Editing a nanobody against UPF0235 protein EYQ81_13020

The target is UPF0235 protein EYQ81_13020 from Alphaproteobacteria.

Target sequence: MPTFQLPFTIRGDRVRVLVRVTPKASRIEVSGTELGADGRTYLKVRVTTASENGKANRAVIKLLAKLWGAEVTLISGATARLKALVISGDATSQLRHLQEWLKQHQTGAH

Starting nanobody, numbered sequentially along the chain: QVQLVESGGGLVQAEGSLRLSCLVSGDWSSAYFVGWYRQAPGKQREFVARITDGGRTIYADSVRGRFTISKDNSKKTLYLQMGSLQPEDTAVYYCRLLNDGSYWGQGTQVTVSS

The two are predicted to dock like this:
Amino acid sequence: MPTFQLPFTIRGDRVRVLVRVTPKASRIEVSGTELGADGRTYLKVRVTTASENGKANRAVIKLLAKLWGAEVTLISGATARLKALVISGDATSQLRHLQEWLKQHQTGAH
Amino acid sequence: QVQLVESGGGLVQAEGSLRLSCLVSGDWSSAYFVGWYRQAPGKQREFVARITDGGRTIYADSVRGRFTISKDNSKKTLYLQMGSLQPEDTAVYYCRLLNDGSYWGQGTQVTVSS
Repeated sequence: MPTFQLPFTIRGDRVRVLVRVTPKASRIEVSGTELGADGRTYLKVRVTTASENGKANRAVIKLLAKLWGAEVTLISGATARLKALVISGDATSQLRHLQEWLKQHQTGAH
Repeated sequence: QVQLVESGGGLVQAEGSLRLSCLVSGDWSSAYFVGWYRQAPGKQREFVARITDGGRTIYADSVRGRFTISKDNSKKTLYLQMGSLQPEDTAVYYCRLLNDGSYWGQGTQVTVSS
């Protein structure tokens, strides 16, 4: 069976999402996933705001909350480009939603 | 500004049904989602269901199959059809709208008797 590395993980009653943020990008978008040096998979997020902690954080949260129709909260990495977020709602239902969403964004490249 | 007013709560016997409504005044179209939460006495507020601007619905596992969330964009109204109600569904139910801010109604009491 293949081992899947996803940037989404159930943690208790919430879903944790790992992101890598690129500030000062040409547009706001999610641009795929990448494997970090720590062996964990990150969702790549580009924002147009400057690297100031508050601006980039708010831009990432706003983008993902709108894309997923969900409450998104930052739990670590406020001053770092590698960030951990949590997604509100039933953890199992929300994970299912995010995995479907990711498949649609990755498989549509061709 | 956004204001939310819930209605439709009340006392109902187990296995009964109830329909909650939430009328939104103000900026409806900017919502990332509108949804329902509930809080039973002595417990933390918990997610029940939400519907996104595109119409995708998400339910807590405890209510899946028994509750149906819907909305009417022209009336700026969110609904929750609750069926097969059990005493464990007894709570104050809150309507929520999330955009760049977060807005809550005052809540409506639902009481399910055995």

All structures and outcomes here come from computation, not experiment.

Round 1. F33W, I58L and Y59I together are predicted to weaken affinity greatly. In the starting template, CDR1 residue Phe33 rests on the target's Gly69 and Ala70. In CDR2, Ile58 grazes target Ser93 and Gln94, and the Tyr59 backbone hydrogen-bonds to Ser93. The variant finds no reliable placement. Tryptophan may be too large for this loop, but no single edit can be blamed.

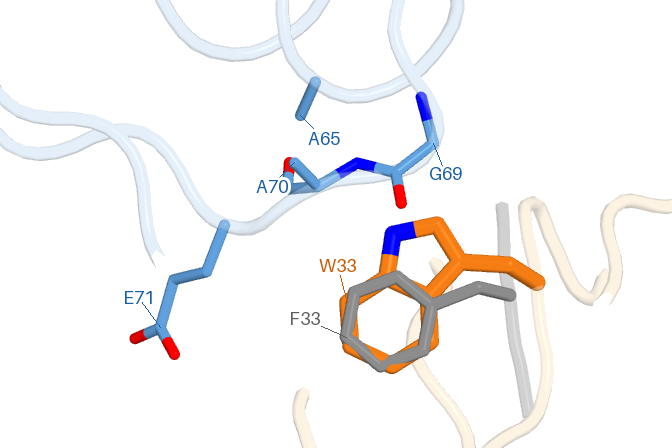
F33W beside target Ala65, Gly69, Ala70 and Glu71, with the old side chain gray, the new one orange and target residues blue. These views use one predicted model apiece and draw its polar contacts as dashes; the text follows the consensus of the predictions, so the two can differ.

Round 2. The D100V variant is predicted to perform far worse than the template. Asp100, in CDR3, forms a salt bridge with Lys62 on a target helix. Valine cannot pair with that charge, which probably explains why the model no longer settles on a binding position.

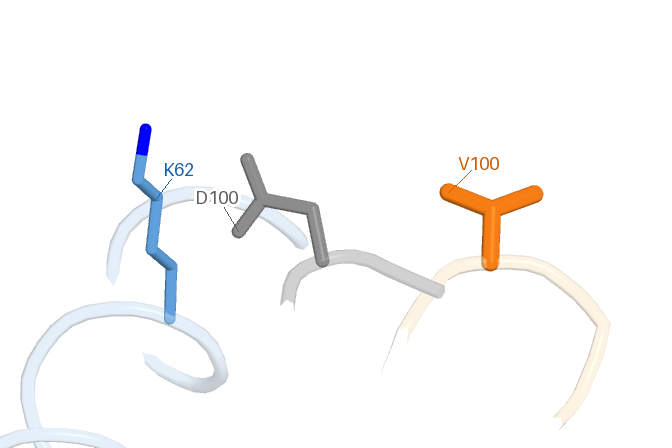
D100V near target Lys62, overlaid on the template's pose.

Round 3. With Y32F, F33R and L98F, modelled binding moves sharply downward. Tyr32 in CDR1 lies against the target's Ala65 and Lys66, Phe33 against Gly69 and Ala70, and Leu98 in CDR3 against Glu71. The edits remove a hydroxyl, add a charge and add bulk along one patch. The resulting complex is too uncertain to separate their effects.

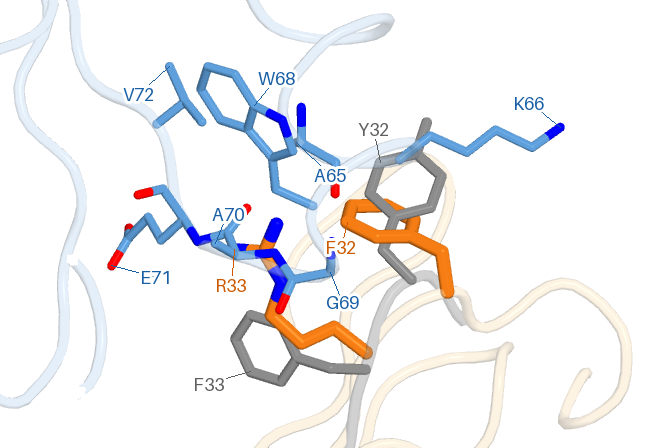
Y32F and F33R, overlaid on the template's pose, near target Ala65, Lys66 and Trp68 to Val72.

Round 4. F33S greatly improves predicted affinity. Where the ring lay on the target's Gly69 and Ala70, serine touches Gly69 and hydrogen-bonds to its backbone. The binder's Arg50 gains a bond to the Trp68 backbone, Ile58 reaches His97 and Leu98 reaches Ala70, although Phe47, Thr52 and Asp61 lose contacts. A small hydroxyl seems to suit the loop's accessible backbone while letting neighbors settle closer. This variant becomes the template.

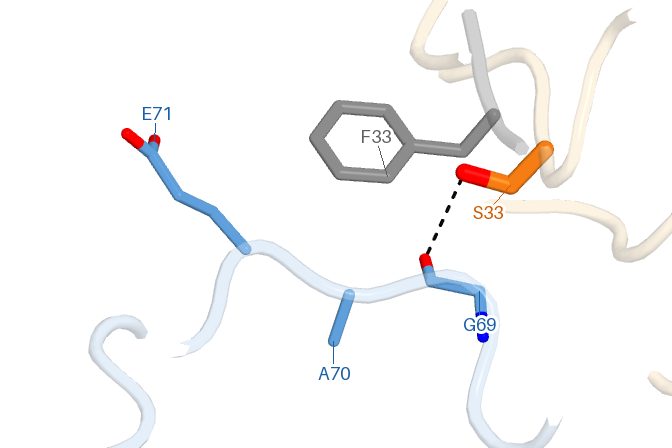
F33S beside target Gly69, Ala70 and Glu71.

Round 5. The variant with Y32R, L98S and D100Y is expected to perform far worse than the template. No dependable complex emerges. Arg32 would bring positive charge toward the target's Lys66, Ser98 offers less surface than leucine to Ala70 and Glu71, and Tyr100 gives up the salt bridge to Lys62. Any of these could contribute.

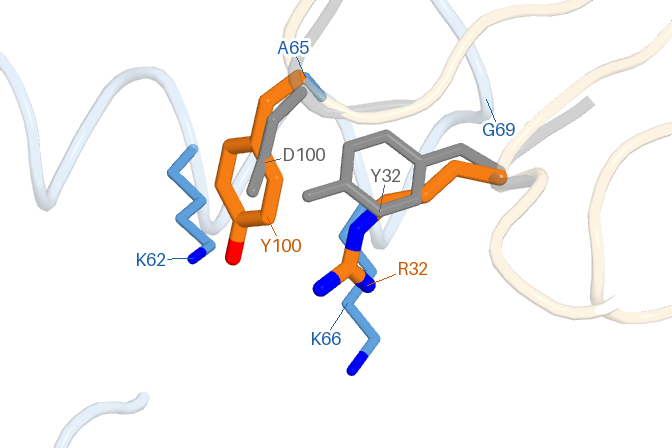
D100Y and Y32R, overlaid on the template's pose, near target Lys62, Ala65, Lys66 and Gly69.

Round 6. After I58F, modelled binding moves downward. Isoleucine touches the target's His97, and phenylalanine touches both His97 and Trp68. The binder's Arg56, Tyr59 and Asp61 also gain contacts. These additions do not explain the decline, and they show that a more extensive interface need not be a better one.

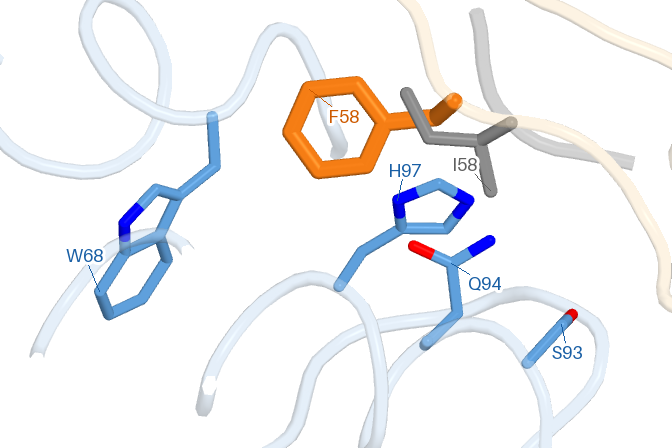
I58F among target Trp68, Ser93, Gln94 and His97.

Round 7. I58L, L98M and D100E together greatly weaken predicted affinity. Leu58 extends from the target's His97 to Ser93 and Gln94, Met98 adds Gly69 to leucine's partners Ala70 and Glu71, and Glu100 keeps the salt bridge to Lys62. The contacts give no reason for the loss, though the longer, more flexible side chains at 98 and 100 may cost more to hold in place.

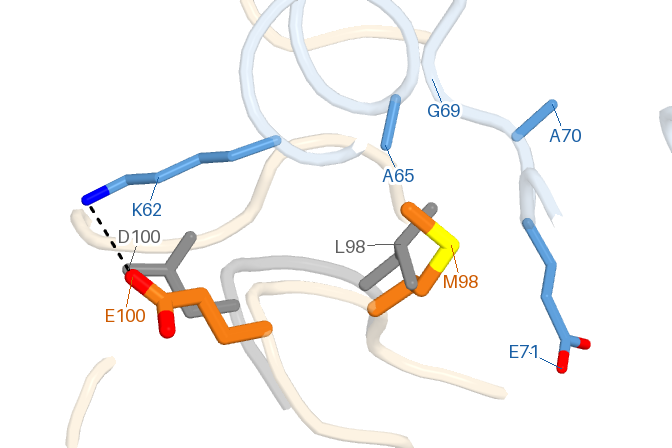
L98M and D100E near target Lys62, Ala65, Gly69, Ala70 and Glu71.

Round 8. The variant with S33K, Y59M and L98N is predicted to fall far below the template. Its placement on the target is unresolved. Lysine replaces the serine that bonds to the target's Gly69, and polar asparagine replaces the leucine against Ala70 and Glu71. Tyr59 by now only brushes Ser93, so the changes facing the loop are likelier, though unproven, causes.

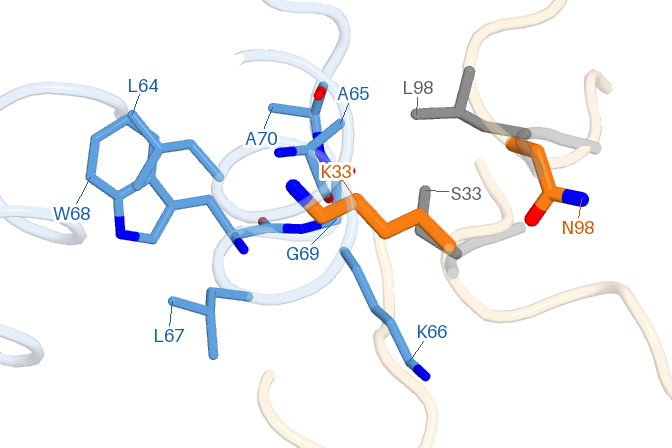
S33K and L98N, overlaid on the template's pose, near target Leu64 to Ala70.

Round 9. With Y59V, modelled binding moves upward. Tyrosine makes only glancing contact with the target's Ser93, and valine does little more with Asp90 and Ser93. Framework residue Phe47, however, regains its contact with target Gly89. The benefit may therefore be indirect, with the smaller residue letting this face of the nanobody sit closer. Val59 joins Ser33 in the template.

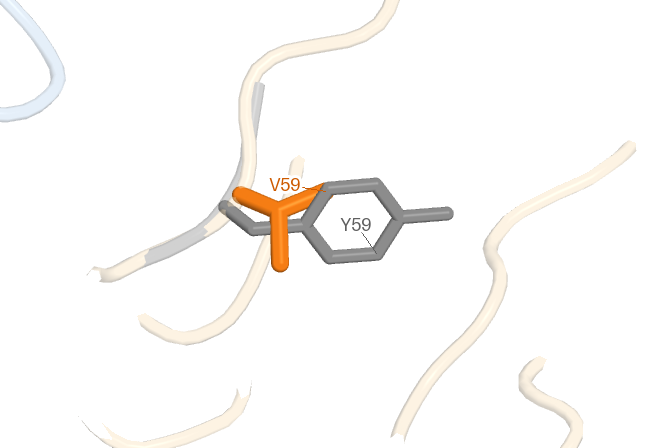
Y59V, with no target residue close enough to be drawn.

Round 10. I58S greatly weakens predicted affinity. In this template Ile58 lies against Ser93 and His97 on a target helix, and with serine the model cannot place the binder reliably. The position appears to need a substantial nonpolar surface, which serine lacks.

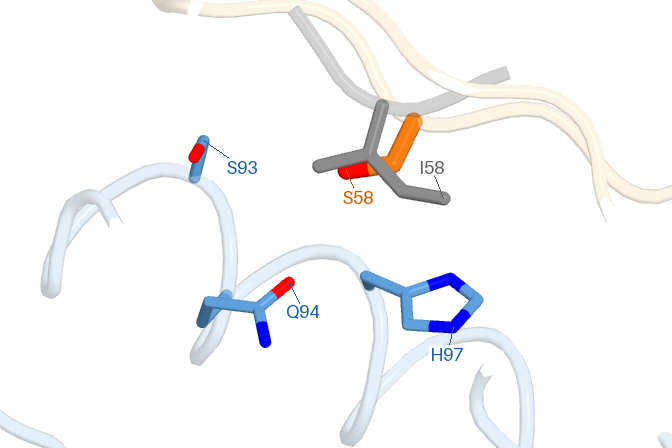
I58S beside target Ser93, Gln94 and His97.

Round 11. The variant with D53K, I58F and V59Y is expected to perform far worse than the template. CDR2 position 53 has no lasting target contact with either charge. Phe58 trades the target's Ser93 for Trp68 while keeping His97, and the Tyr59 backbone bonds to His97. Meanwhile the binder's Arg50 and Arg56 lose contacts with His97, and Phe47 leaves Gly89. This recreates the Phe58 and Tyr59 pairing of round 6, although no edit is isolated here.

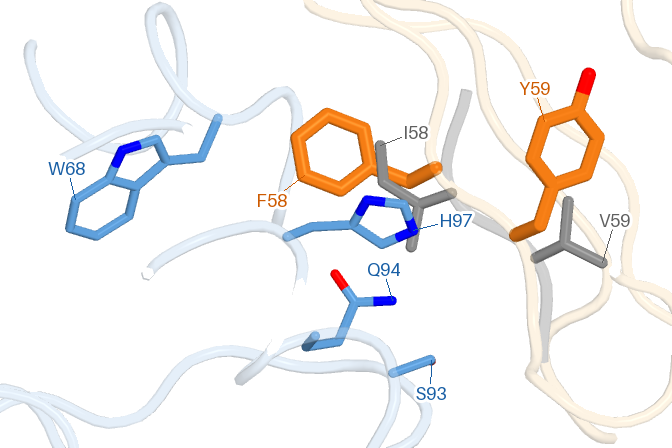
I58F and V59Y near target Trp68, Ser93, Gln94 and His97.

Round 12. After S33F, modelled binding moves steeply downward. The restored ring spreads over the target's Gly69, Ala70 and Glu71 but gives up serine's hydrogen bond to Gly69. The binder's Arg50 loses its bonds to the Trp68 backbone and His97, and Leu98 shifts from Ala70 to Glu71. With these neighbors, the added packing, including Thr52 against Gly69, apparently cannot repay the lost hydrogen bonds.

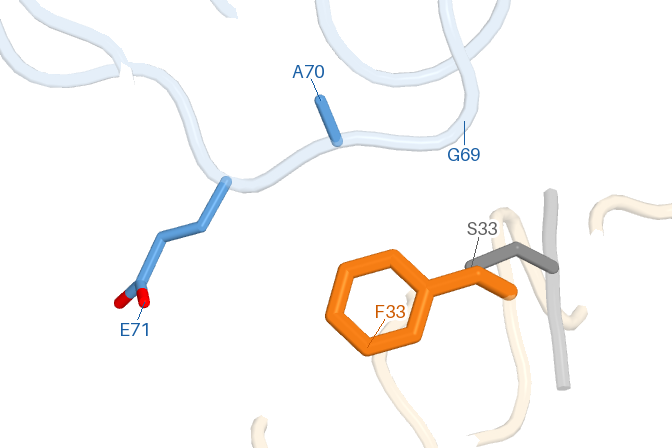
S33F beside target Gly69, Ala70 and Glu71.

Round 13. S33F, I58F and L98F together improve predicted affinity. Phe33 again covers the target's Gly69 to Glu71, and Phe98 meets Glu71 where leucine met Ala70. Phe58 now lies on Asp90, Ser93 and Gln94, away from Trp68 and His97. Arg50 loses some contacts, but the binder's Arg56 bonds to His97 and the Val59 backbone to Asp90. Since S33F and I58F each did harm as single edits, the rings probably succeed jointly, in a shifted fit. All three enter the template.

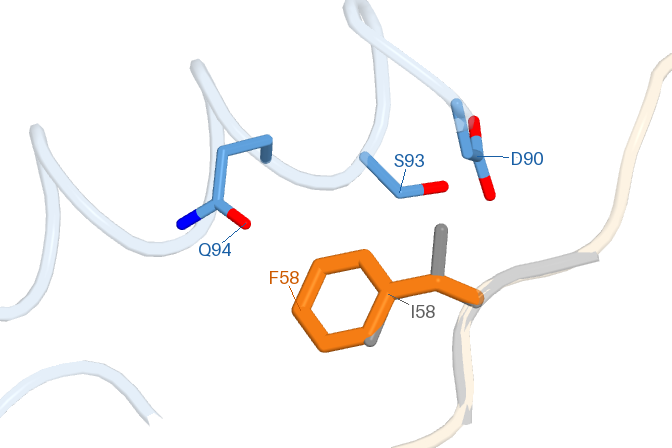
I58F beside target Asp90, Ser93 and Gln94, with the two designs superimposed.

Round 14. The V59Y variant is predicted to perform on par with the template. Both residues hydrogen-bond to the target's Asp90 through the backbone, which either can supply. Valine's earlier advantage thus seems to depend on its surroundings. Val59 stays.

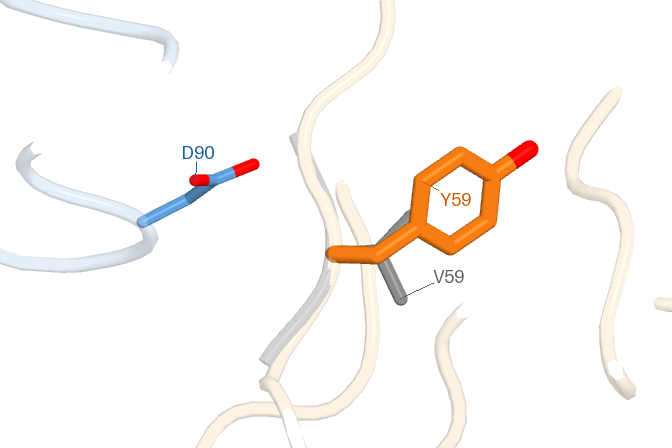
V59Y near target Asp90.

Round 15. With T57L, modelled binding moves neither up nor down. Neither threonine nor leucine at this CDR2 position holds a contact with the target, so the extra nonpolar surface presumably has nothing to cover. Thr57 is retained.

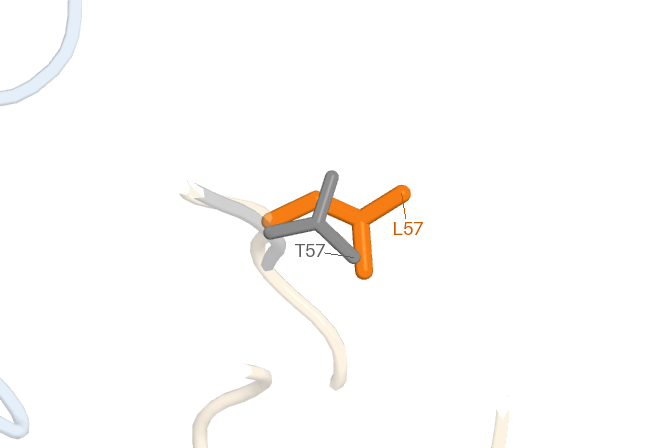
T57L, with no target residue near enough to show.

Round 16. D53K leaves predicted affinity about as it is. Neither side chain engages the target steadily, which probably explains why reversing the charge matters so little. It also makes this edit an unlikely cause of the loss in round 11. Asp53 remains.

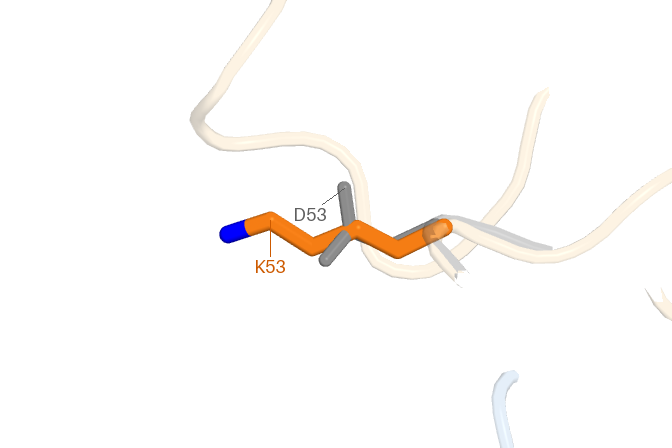
D53K, with no target residue within drawing range.

Round 17. The Y32I variant is expected to perform worse than the template. Isoleucine keeps tyrosine's contacts with the target's Ala65 and Lys66 and adds Gly69, but the binder's Asp100 loses touch with Lys62. The flat ring may fit this helix better and help keep CDR3 in place.

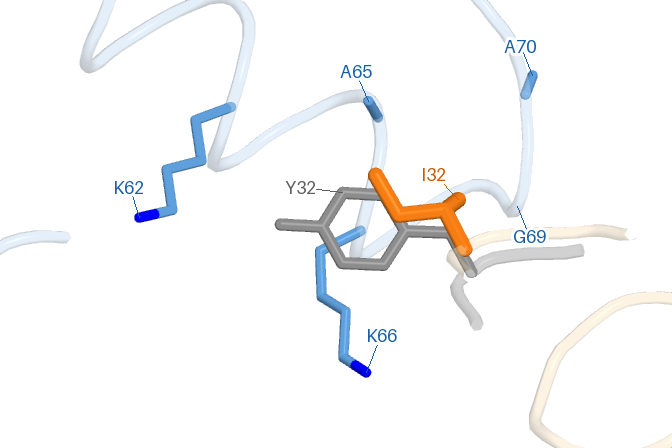
Y32I among target Lys62, Ala65, Lys66, Gly69 and Ala70.

The best design is the template from round 13, predicted to bind far better than the start. It carries I58F, Y59V and L98F, with position 33 back at phenylalanine.

Final sequence: QVQLVESGGGLVQAEGSLRLSCLVSGDWSSAYFVGWYRQAPGKQREFVARITDGGRTFVADSVRGRFTISKDNSKKTLYLQMGSLQPEDTAVYYCRLFNDGSYWGQGTQVTVSS

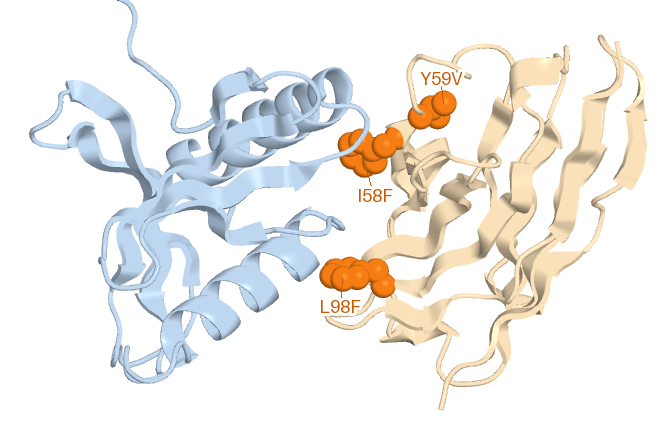
The final complex, with the target pale blue, the binder pale orange and side chains that differ from the start as orange spheres.

The predictions favor a binder that covers the target's Gly69 to Glu71 loop and the helices on either side. Near the Lys62 helix, they favor Tyr32 against Ala65 and Lys66, and aspartate at binder position 100 facing Lys62. Over the loop, serine at 33 works alongside Ile58 and Leu98, but the best combination has phenylalanine at all three positions, with Phe58 on the target's Asp90, Ser93 and Gln94.

Binder arginines, never edited, supply much of the modelled polar interface. Arg50 bonds to Gln94 and the backbones of Gly69 and Ser88, while Arg56, Arg64 and Arg96 pair with the target's Glu100, Asp90 and Glu71, respectively. In this design, position 59 acts through its backbone and accepts valine or tyrosine, and positions 53 and 57 tolerate the changes tried.

The predictions disfavor valine at 100, serine at 58, isoleucine at 32, and adding phenylalanine at 33 or 58 alone. Tryptophan or a positive charge at 33 appears only in poorly performing combinations, so it is suspect but not individually tested.